Engineer: The target is large ribosomal subunit protein eL19, or possibly one domain of it: MKLSTQKRLAAGVMKVGTSRVWIDPQFEDEVSLAITREDIRRLVDEGAIQKRQKLGVSRGRARYILKQKRKGQRKGPGRKKGKHTANLSKKDRWMMKIRPMRRELTRLRGEGRITRSVYRDLYLKAKGNAFRNTAHLRTYIKEHKLEAKKKR

The starting minibinder is: DEIEEEIIEYLEDALFDLDFAEEALEEAMERHPPEVVEDFVEEYRELVKKLFRLVERLERGEDFEEIMREVERLSEDLFKYLQRLEELLQ

Here is the predicted structure of the unmutated complex.
């Protein structure tokens, strides 16, 4: 059901952005009949329309600090050369597996080949070490028929 | 230093997990009344705070072995949180 008009009106009444407006699915029919700001206020008072909590916490400073620390770890070309993979801990080897799989899952979701729900499920399975590598992940997707149906 | 590099990699992966969590939490907030997700939002914020504190300790050059243990614990806590969040979305 399209409630975009009611969402915009409620955002104005509650003085928040439209993305922060929650409409109770059980009350969609009642909300669809709301025309005035007073109608909306009544629905807010009843709890049929509510504000979502603000979620954003910037992680930019954390990323910046880690980027600067990583630059300090690189003391010029060739400083990481040689037996890098031969000396990795079990945790480092796991990380080498997980990053390609995360990239593959992000790509598949971006191309529309898997749904967001399938993406979340596979992301967690990969983090739980369910897949040996990206090839195993791809085979799993085929065998379990997880690709979204898509018109050509 | 190898332990420092490993700490950085764990923290970078935790940032990816927090991006994933934020996206999933936004979906949960669309589908559920705010009071249902309130604890999940609070837990998300605490995990972010733990990450920030560890990054700051790393920046100051504090005990890398202690930081390493804490980032491993953060990774475990975050994974459990993500699993609970996915159950809410089922």
């Amino acid at each position: 059901m399209k409630l975009s008009t009611q969402k915009r009106l409620a955002a104005g009444v509650m003085k928040v952005g439209t993305s922060r407006v929650w409409i109770d699915p059980q009350f969609e029919d009642e909300v669809s009949l709301a025309i005035t700001r007073e109608d909306i206020r009544r629905l807010v008072d009843e709890g049929a329309i509510q504000k979502r909590q603000k979620l954003g916490v910037s992680r930019g400073r954390a990323r910046y600090i880690l980027k600067q620390k990583r630059k300090g770890q690189r003391k010029g070309p060739g400083r990481k050369k040689g037996k890098h993979t031969a000396n990795l801990s079990k945790k480092d080897r796991w990380m080498m597996k997980i990053r390609p799989m995360r990239r593959e899952l992000t790509r598949l979701r971006g191309e529309g080949r898997i749904t967001r729900s399938v993406y979340r499920d596979l992301y967690l399975k990969a983090k739980g070490n369910a897949f040996r590598n990206t090839a195993h992940l791809r085979t799993y997707i085929k065998e379990h028929k997880l690709e979204a149906k898509k018109k050509r | 230093d190898e332990i420092e590099e490993e700490i950085i990699e764990y923290l970078e992966d935790a940032l990816f997990d927090l991006d994933f969590a934020e996206e999933a939490l936004e979906e949960a907030m669309e589908r559920h009344p705010p009071e249902v997700v309130e604890d999940f939002v609070e837990e998300y914020r605490e995990l972010v705070k733990k990450l920030f504190r560890l990054v700051e300790r790393l920046e100051r050059g504090e005990d890398f072995e202690e930081i390493m243990r804490e980032v491993e614990r953060l990774s475990e806590d975050l994974f459990k949180y993500l699993q609970r969040l996915e159950e809410l979305l089922q």

Analyst: All structures and binding effects here are computed, and only experiments could confirm them.

Engineer: Does the binder step E35K/F79M/E86Q leave binding increased, decreased or unchanged?

Analyst: Unchanged in the predictions, so the starting design stays as the template. On binder helix 3, Q86 trades a salt bridge with target R120 for hydrogen bonds to R120 and D121, which may compensate. M79 keeps target K127 but loses G128. Position 35 hardly reaches the target before or after.

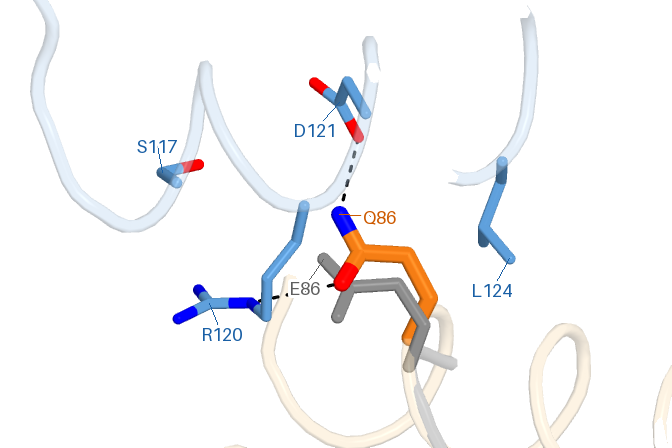
E86Q beside target R120, D121 and L124, with the old side chain gray, the new one orange and target residues blue. These views use one predicted model apiece and draw its polar contacts as dashes; the discussion ignores those that don't recur across predictions.

Engineer: Is M29A/V55F/L89G a stronger or weaker binder than the template?

Analyst: Weaker, as modelled. Binder A29 moves from target L55 to R52, and G89 gives up the leucine's packing against target R120. On helix 2, F55 keeps target I65 and L66 but loses A62. The ring may fit poorly, and glycine may loosen helix 3.

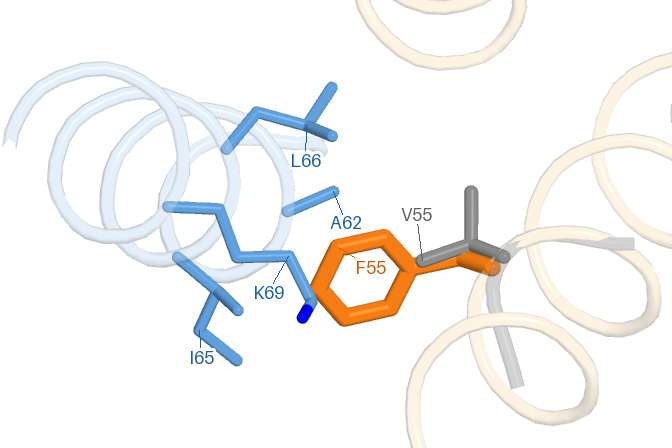
V55F with target A62, I65, L66 and K69.

Engineer: Is E6D/E9K/E27K a gain or a loss for binding?

Analyst: Seemingly a large loss, with no reliable binding arrangement predicted. In the template, binder E6 and E9 lie near target D92, and E27 pairs with target R120. Adding lysines against such a basic surface may cause repulsion, but there are no trustworthy new contacts to check.

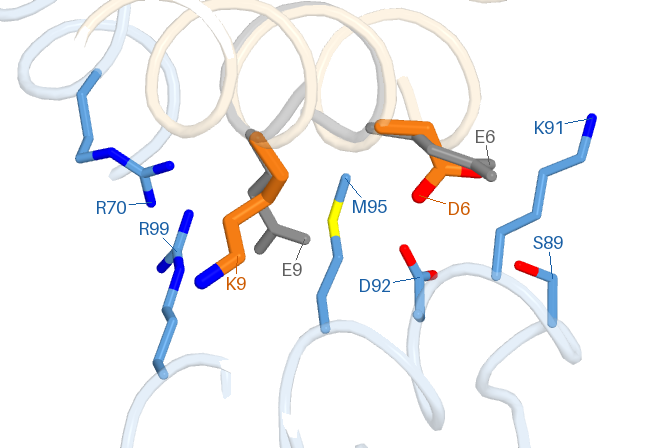
E9K and E6D laid onto the earlier design's pose, near target R70, D92, M95 and R99.

Engineer: Is binding lost with E6Q/E27Y?

Analyst: Yes, predicted binding declines. Binder Q6 removes a negative charge near target D92 but only grazes it and L88. Y27 rests against target R120 without the salt bridge, a loss that may outweigh any relief at position 6.

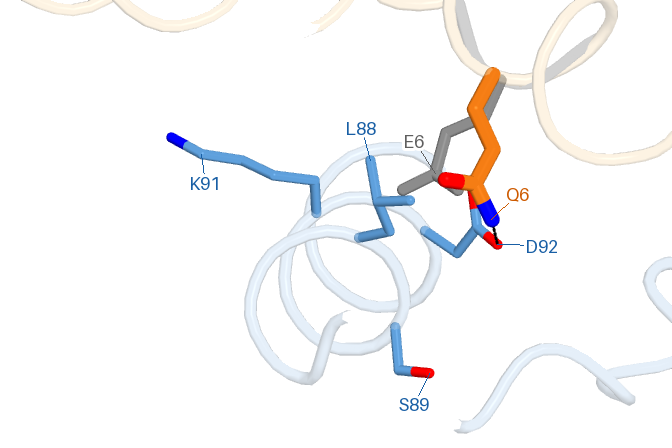
E6Q with target L88, S89, K91 and D92.

Engineer: Does E6I/Y10M bind more tightly or more loosely than the template?

Analyst: More tightly, by prediction, and it becomes the template. Binder I6 also removes the charge near target D92, but packs against L88, K91, D92 and M95. M10 retains target M95 while releasing K91. A hydrophobic side chain plausibly suits this partly nonpolar patch, though the two edits share the credit.

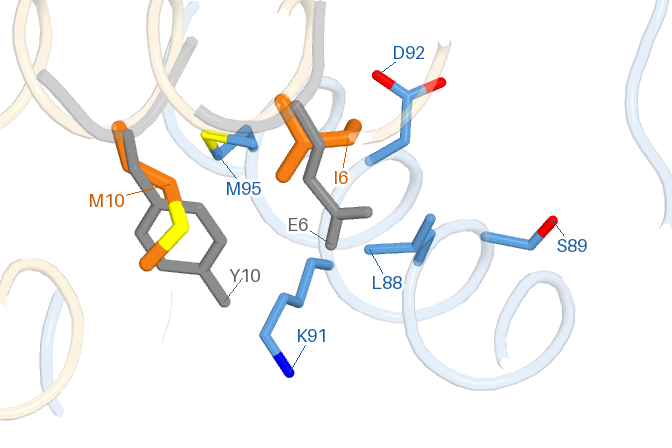
E6I and Y10M with target L88, K91, D92 and M95.

Engineer: Does D1S/E5R/V48A represent an improvement?

Analyst: Yes, a predicted improvement, and it is carried forward. Binder E5 only brushes target Q73, whereas R5 lies against it and forms a salt bridge with target D92. S1 keeps the backbone hydrogen bond to Q73, and A48 lightly touches target V57. The new charge pair is a plausible cause, though untested alone.

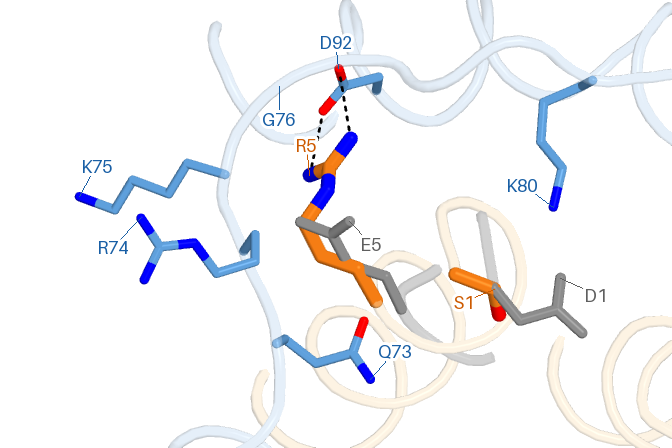
E5R and D1S with target Q73, K80 and D92.

Engineer: How would you classify the effect of E22Q/E27W?

Analyst: Predicted binding is decreased. Binder Q22 stays against target L55, but its salt bridge to target R59 becomes a hydrogen bond. W27 gives up the bridge to target R120 and scarcely reaches R116. These arginines seem to prefer acidic partners.

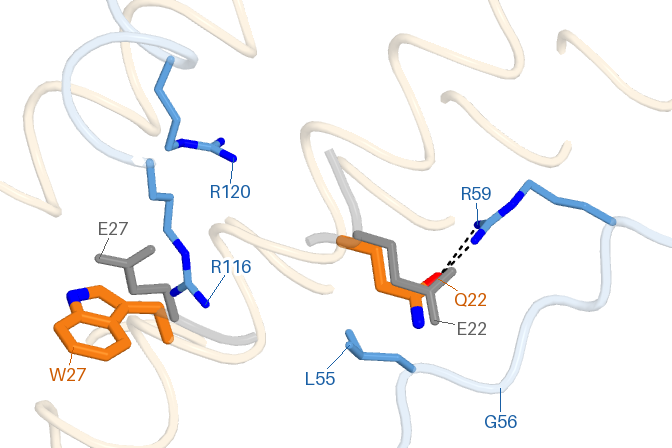
E22Q and E27W with target L55, R59, R116 and R120.

Engineer: Is E26Q/E59L stronger or weaker?

Analyst: Neither; it is predicted to be on par, and the template stays. Binder Q26 packs against target L55 as the glutamate does. L59 loses a salt bridge to target R61 but keeps I65, so that bridge appears dispensable here.

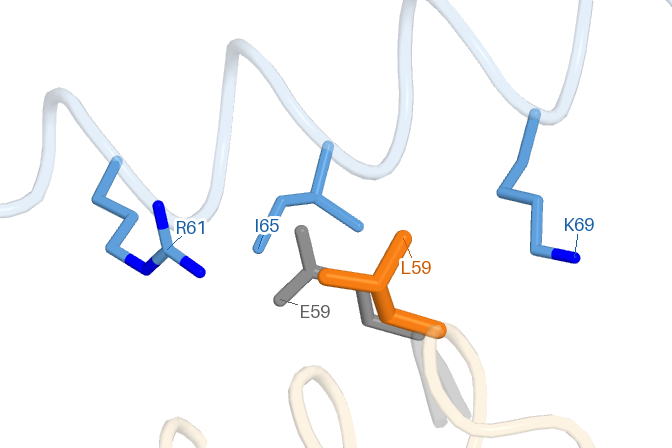
E59L with target R61, I65 and K69.

Engineer: Would you call I8L/E23K/E27R a gain or a loss?

Analyst: A large predicted loss, and the binder shifts position. Its K23 and R27 make no lasting contacts, where the glutamates pair with target R109 and R120. L8 exchanges target R70 for L66. Placing positive charges opposite arginines probably drives the displacement.

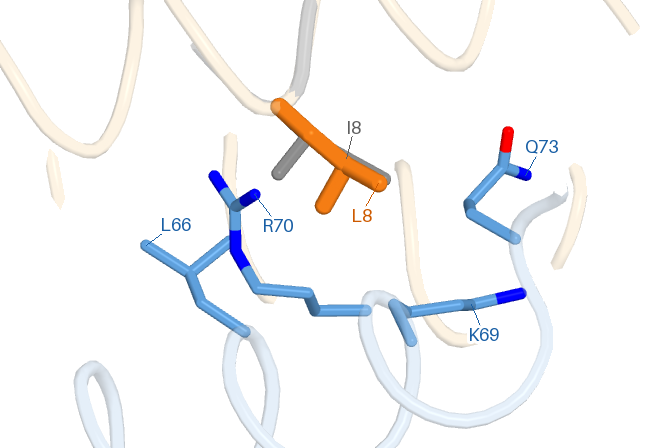
I8L with the old binder laid onto the new pose, beside target L66, K69, R70 and Q73.

Engineer: Does S1D/I3L/Y44F cost any binding?

Analyst: No, predicted binding is preserved, and the template is unchanged. Binder F44 lacks the hydroxyl that bonds to target R59, but still packs against L55 and V57. D1 loses target Q73, while L3 adds target H84 to its contact with L88. These changes may be minor or may cancel.

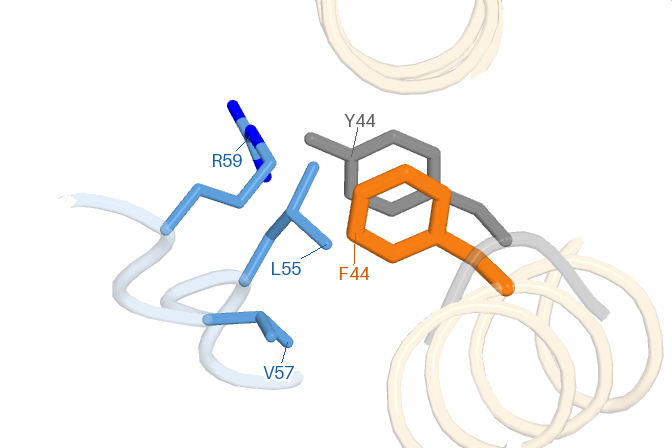
Y44F with target L55, V57 and R59.

Engineer: Is binding tighter or looser with E30D/M68F/L82M?

Analyst: Tighter in the model, making this the new template. At the end of helix 1, binder D30 turns a glancing contact with target R52 into a salt bridge and gains a backbone hydrogen bond with W22. On helix 3, F68 extends from target K91 to N87 and L88, and M82 adds target Y123 to L124. Better charge pairing and broader packing could both contribute.

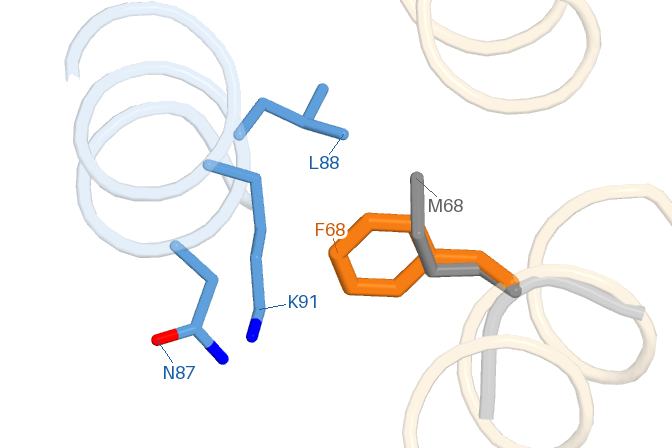
M68F with target N87, L88 and K91.

Engineer: Is D13Q/M29Q/A48V an improvement?

Analyst: No, a predicted regression. Binder Q13 hydrogen-bonds to target R102 and touches M95, but the aspartate's salt bridges to R99 and R102 disappear, which seems the likeliest cost. Q29 swaps packing against target Q53 for a hydrogen bond to its backbone. V48 contacts target V57, as alanine does.

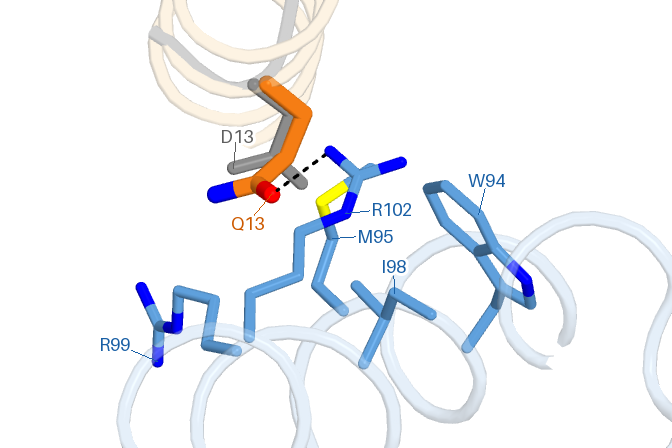
D13Q with target M95, R99 and R102.

Engineer: Does R5Q/D17E/F79M increase binding, decrease it or leave it unchanged?

Analyst: It sharply decreases predicted binding. Binder Q5 leaves target Q73 and D92 for L124. E17 leaves target Y123 and K127 for W94 and R99, and M79 moves from target L124 and K127 to R102, R103 and T106. That suggests a different docking arrangement. F79M is tolerated in the first step, so I suspect the lost R5 bridge or the longer acid at 17.

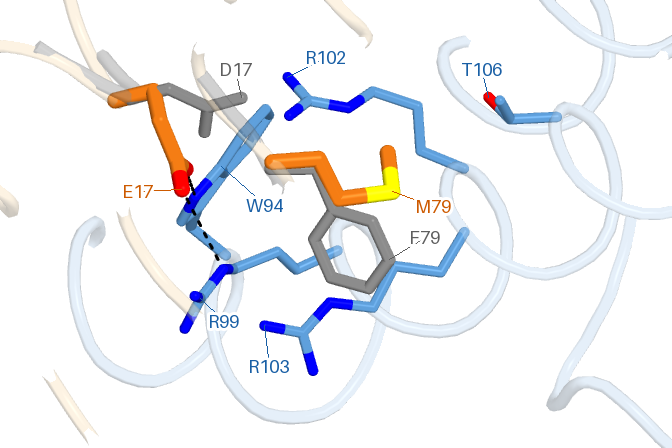
D17E and F79M with the old binder laid onto the new pose, near target W94, R99, R102 and T106.

Engineer: Is E12N/F20L/E86I stronger or weaker than the template?

Analyst: It is expected to be weaker. Binder N12 touches target L66 but forfeits salt bridges to R70 and R99. The smaller L20 keeps target Y119, R120 and Y123 but loses L124. I86 packs against target R120 and L124 without a salt bridge. Both charge pairing and aromatic coverage shrink, so the cause is uncertain.

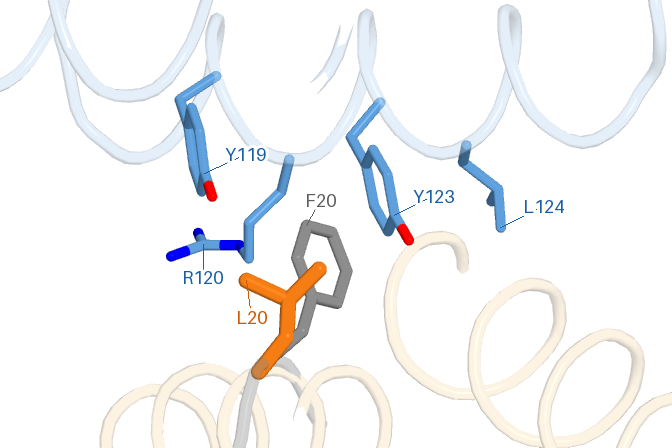
F20L with target Y119, R120, Y123 and L124.

Engineer: Is F68Y/E72M/E86Q a gain or a loss?

Analyst: Seemingly neither; the predictions make it a wash, and the template stays. Binder Y68 keeps only target L88, and M72 lies against target K91 without the salt bridge. Q86 again hydrogen-bonds to target R120. These helix 3 positions appear fairly forgiving.

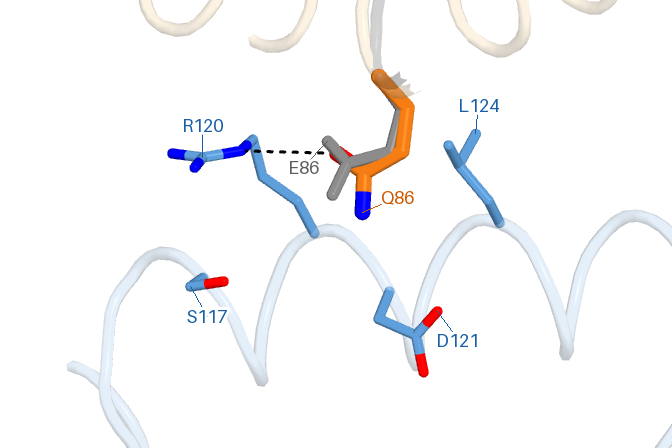
E86Q with target S117, R120, D121 and L124.

Engineer: Is binding lost with F16E/E59Q/L89D?

Analyst: Yes, modelled binding falls. Binder E16 retains target R102 but loses Y123, and D89 no longer packs against target R120. Q59 replaces its bridge to target R61 with a hydrogen bond. Since leucine is tolerated at 59, the lost packing at 16 and 89 is more suspect. Acid alone apparently cannot replace it.

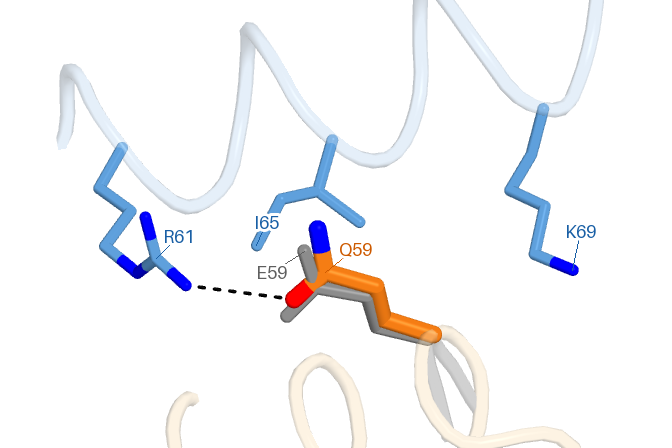
E59Q with target R61, I65 and K69.

Engineer: Does E9K/F16K/E65I bind more tightly or more loosely?

Analyst: Far more loosely, by prediction. Binder K9 gains a salt bridge to target D92, but loses the one to R70 and sits near the like-charged R99. Binder R5 and E12 also lose their bridges to target D92 and R99, respectively. K16 loses target R102 and barely reaches Y123, while I65 settles against target H84. The lysines probably disrupt the surrounding charge network.

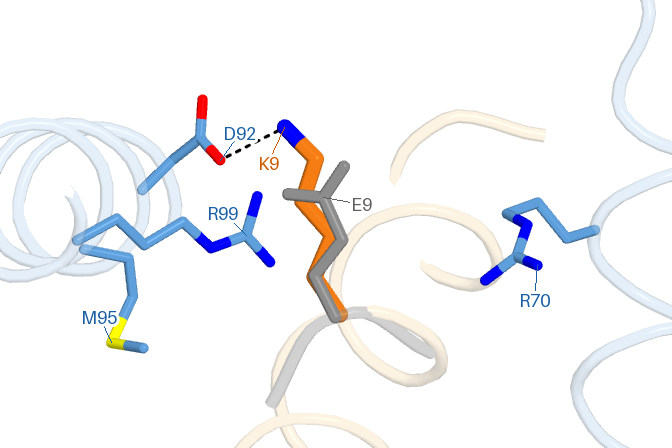
E9K with target R70, D92, M95 and R99.

Engineer: Which design comes out best overall?

Analyst: The one carrying E6I/Y10M, D1S/E5R/V48A and E30D/M68F/L82M. It is predicted to bind far better than the start, with a confidently modelled interface. Its sequence is: SEIERIIIEMLEDALFDLDFAEEALEEAMDRHPPEVVEDFVEEYRELAKKLFRLVERLERGEDFEEIFREVERLSEDLFKYMQRLEELLQ

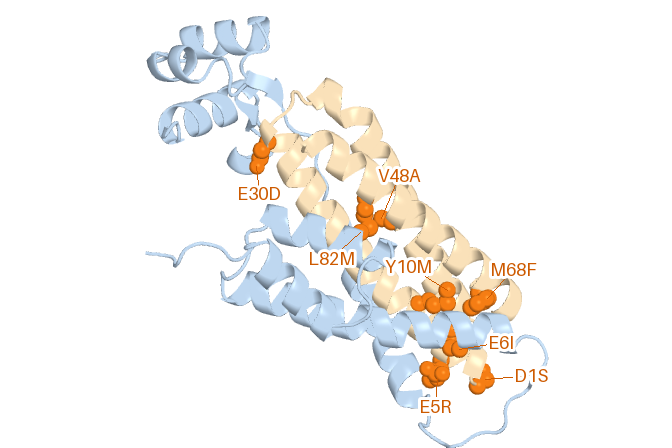
The whole final complex, with the target pale blue, the binder pale orange and side chains that differ from the start as orange spheres.

Engineer: What does this target want from a binder?

Analyst: The predictions favor an acidic helix 1 facing the target's basic side chains. Binder E9, E12 and D13 engage target R70, R99 and R102, and D17 pairs with target K127. Binder D19 and E22 meet target R59, while E23, E27 and D30 meet target R109, R120 and R52, respectively. Around target D92 the preference differs, favoring arginine at binder position 5 and a hydrophobic residue at 6.

They also favor substantial nonpolar packing: binder F16 and F20 around target Y123, M82 against target Y123 and L124, L89 against target R120, and an aromatic ring at 68 against target L88. On helix 2, binder F52 and V55 cover the target surface from V57 to L66. Binder positions 26, 44, 59, 72 and 86 tolerate some substitutions.

The predictions disfavor positive charges at binder positions 9, 16, 23 and 27, neutralizing the acids at 12, 13, 22 and 27, and trimming the packing at 16, 20 and 89. Every step combines edits, so these preferences for individual positions remain inferences.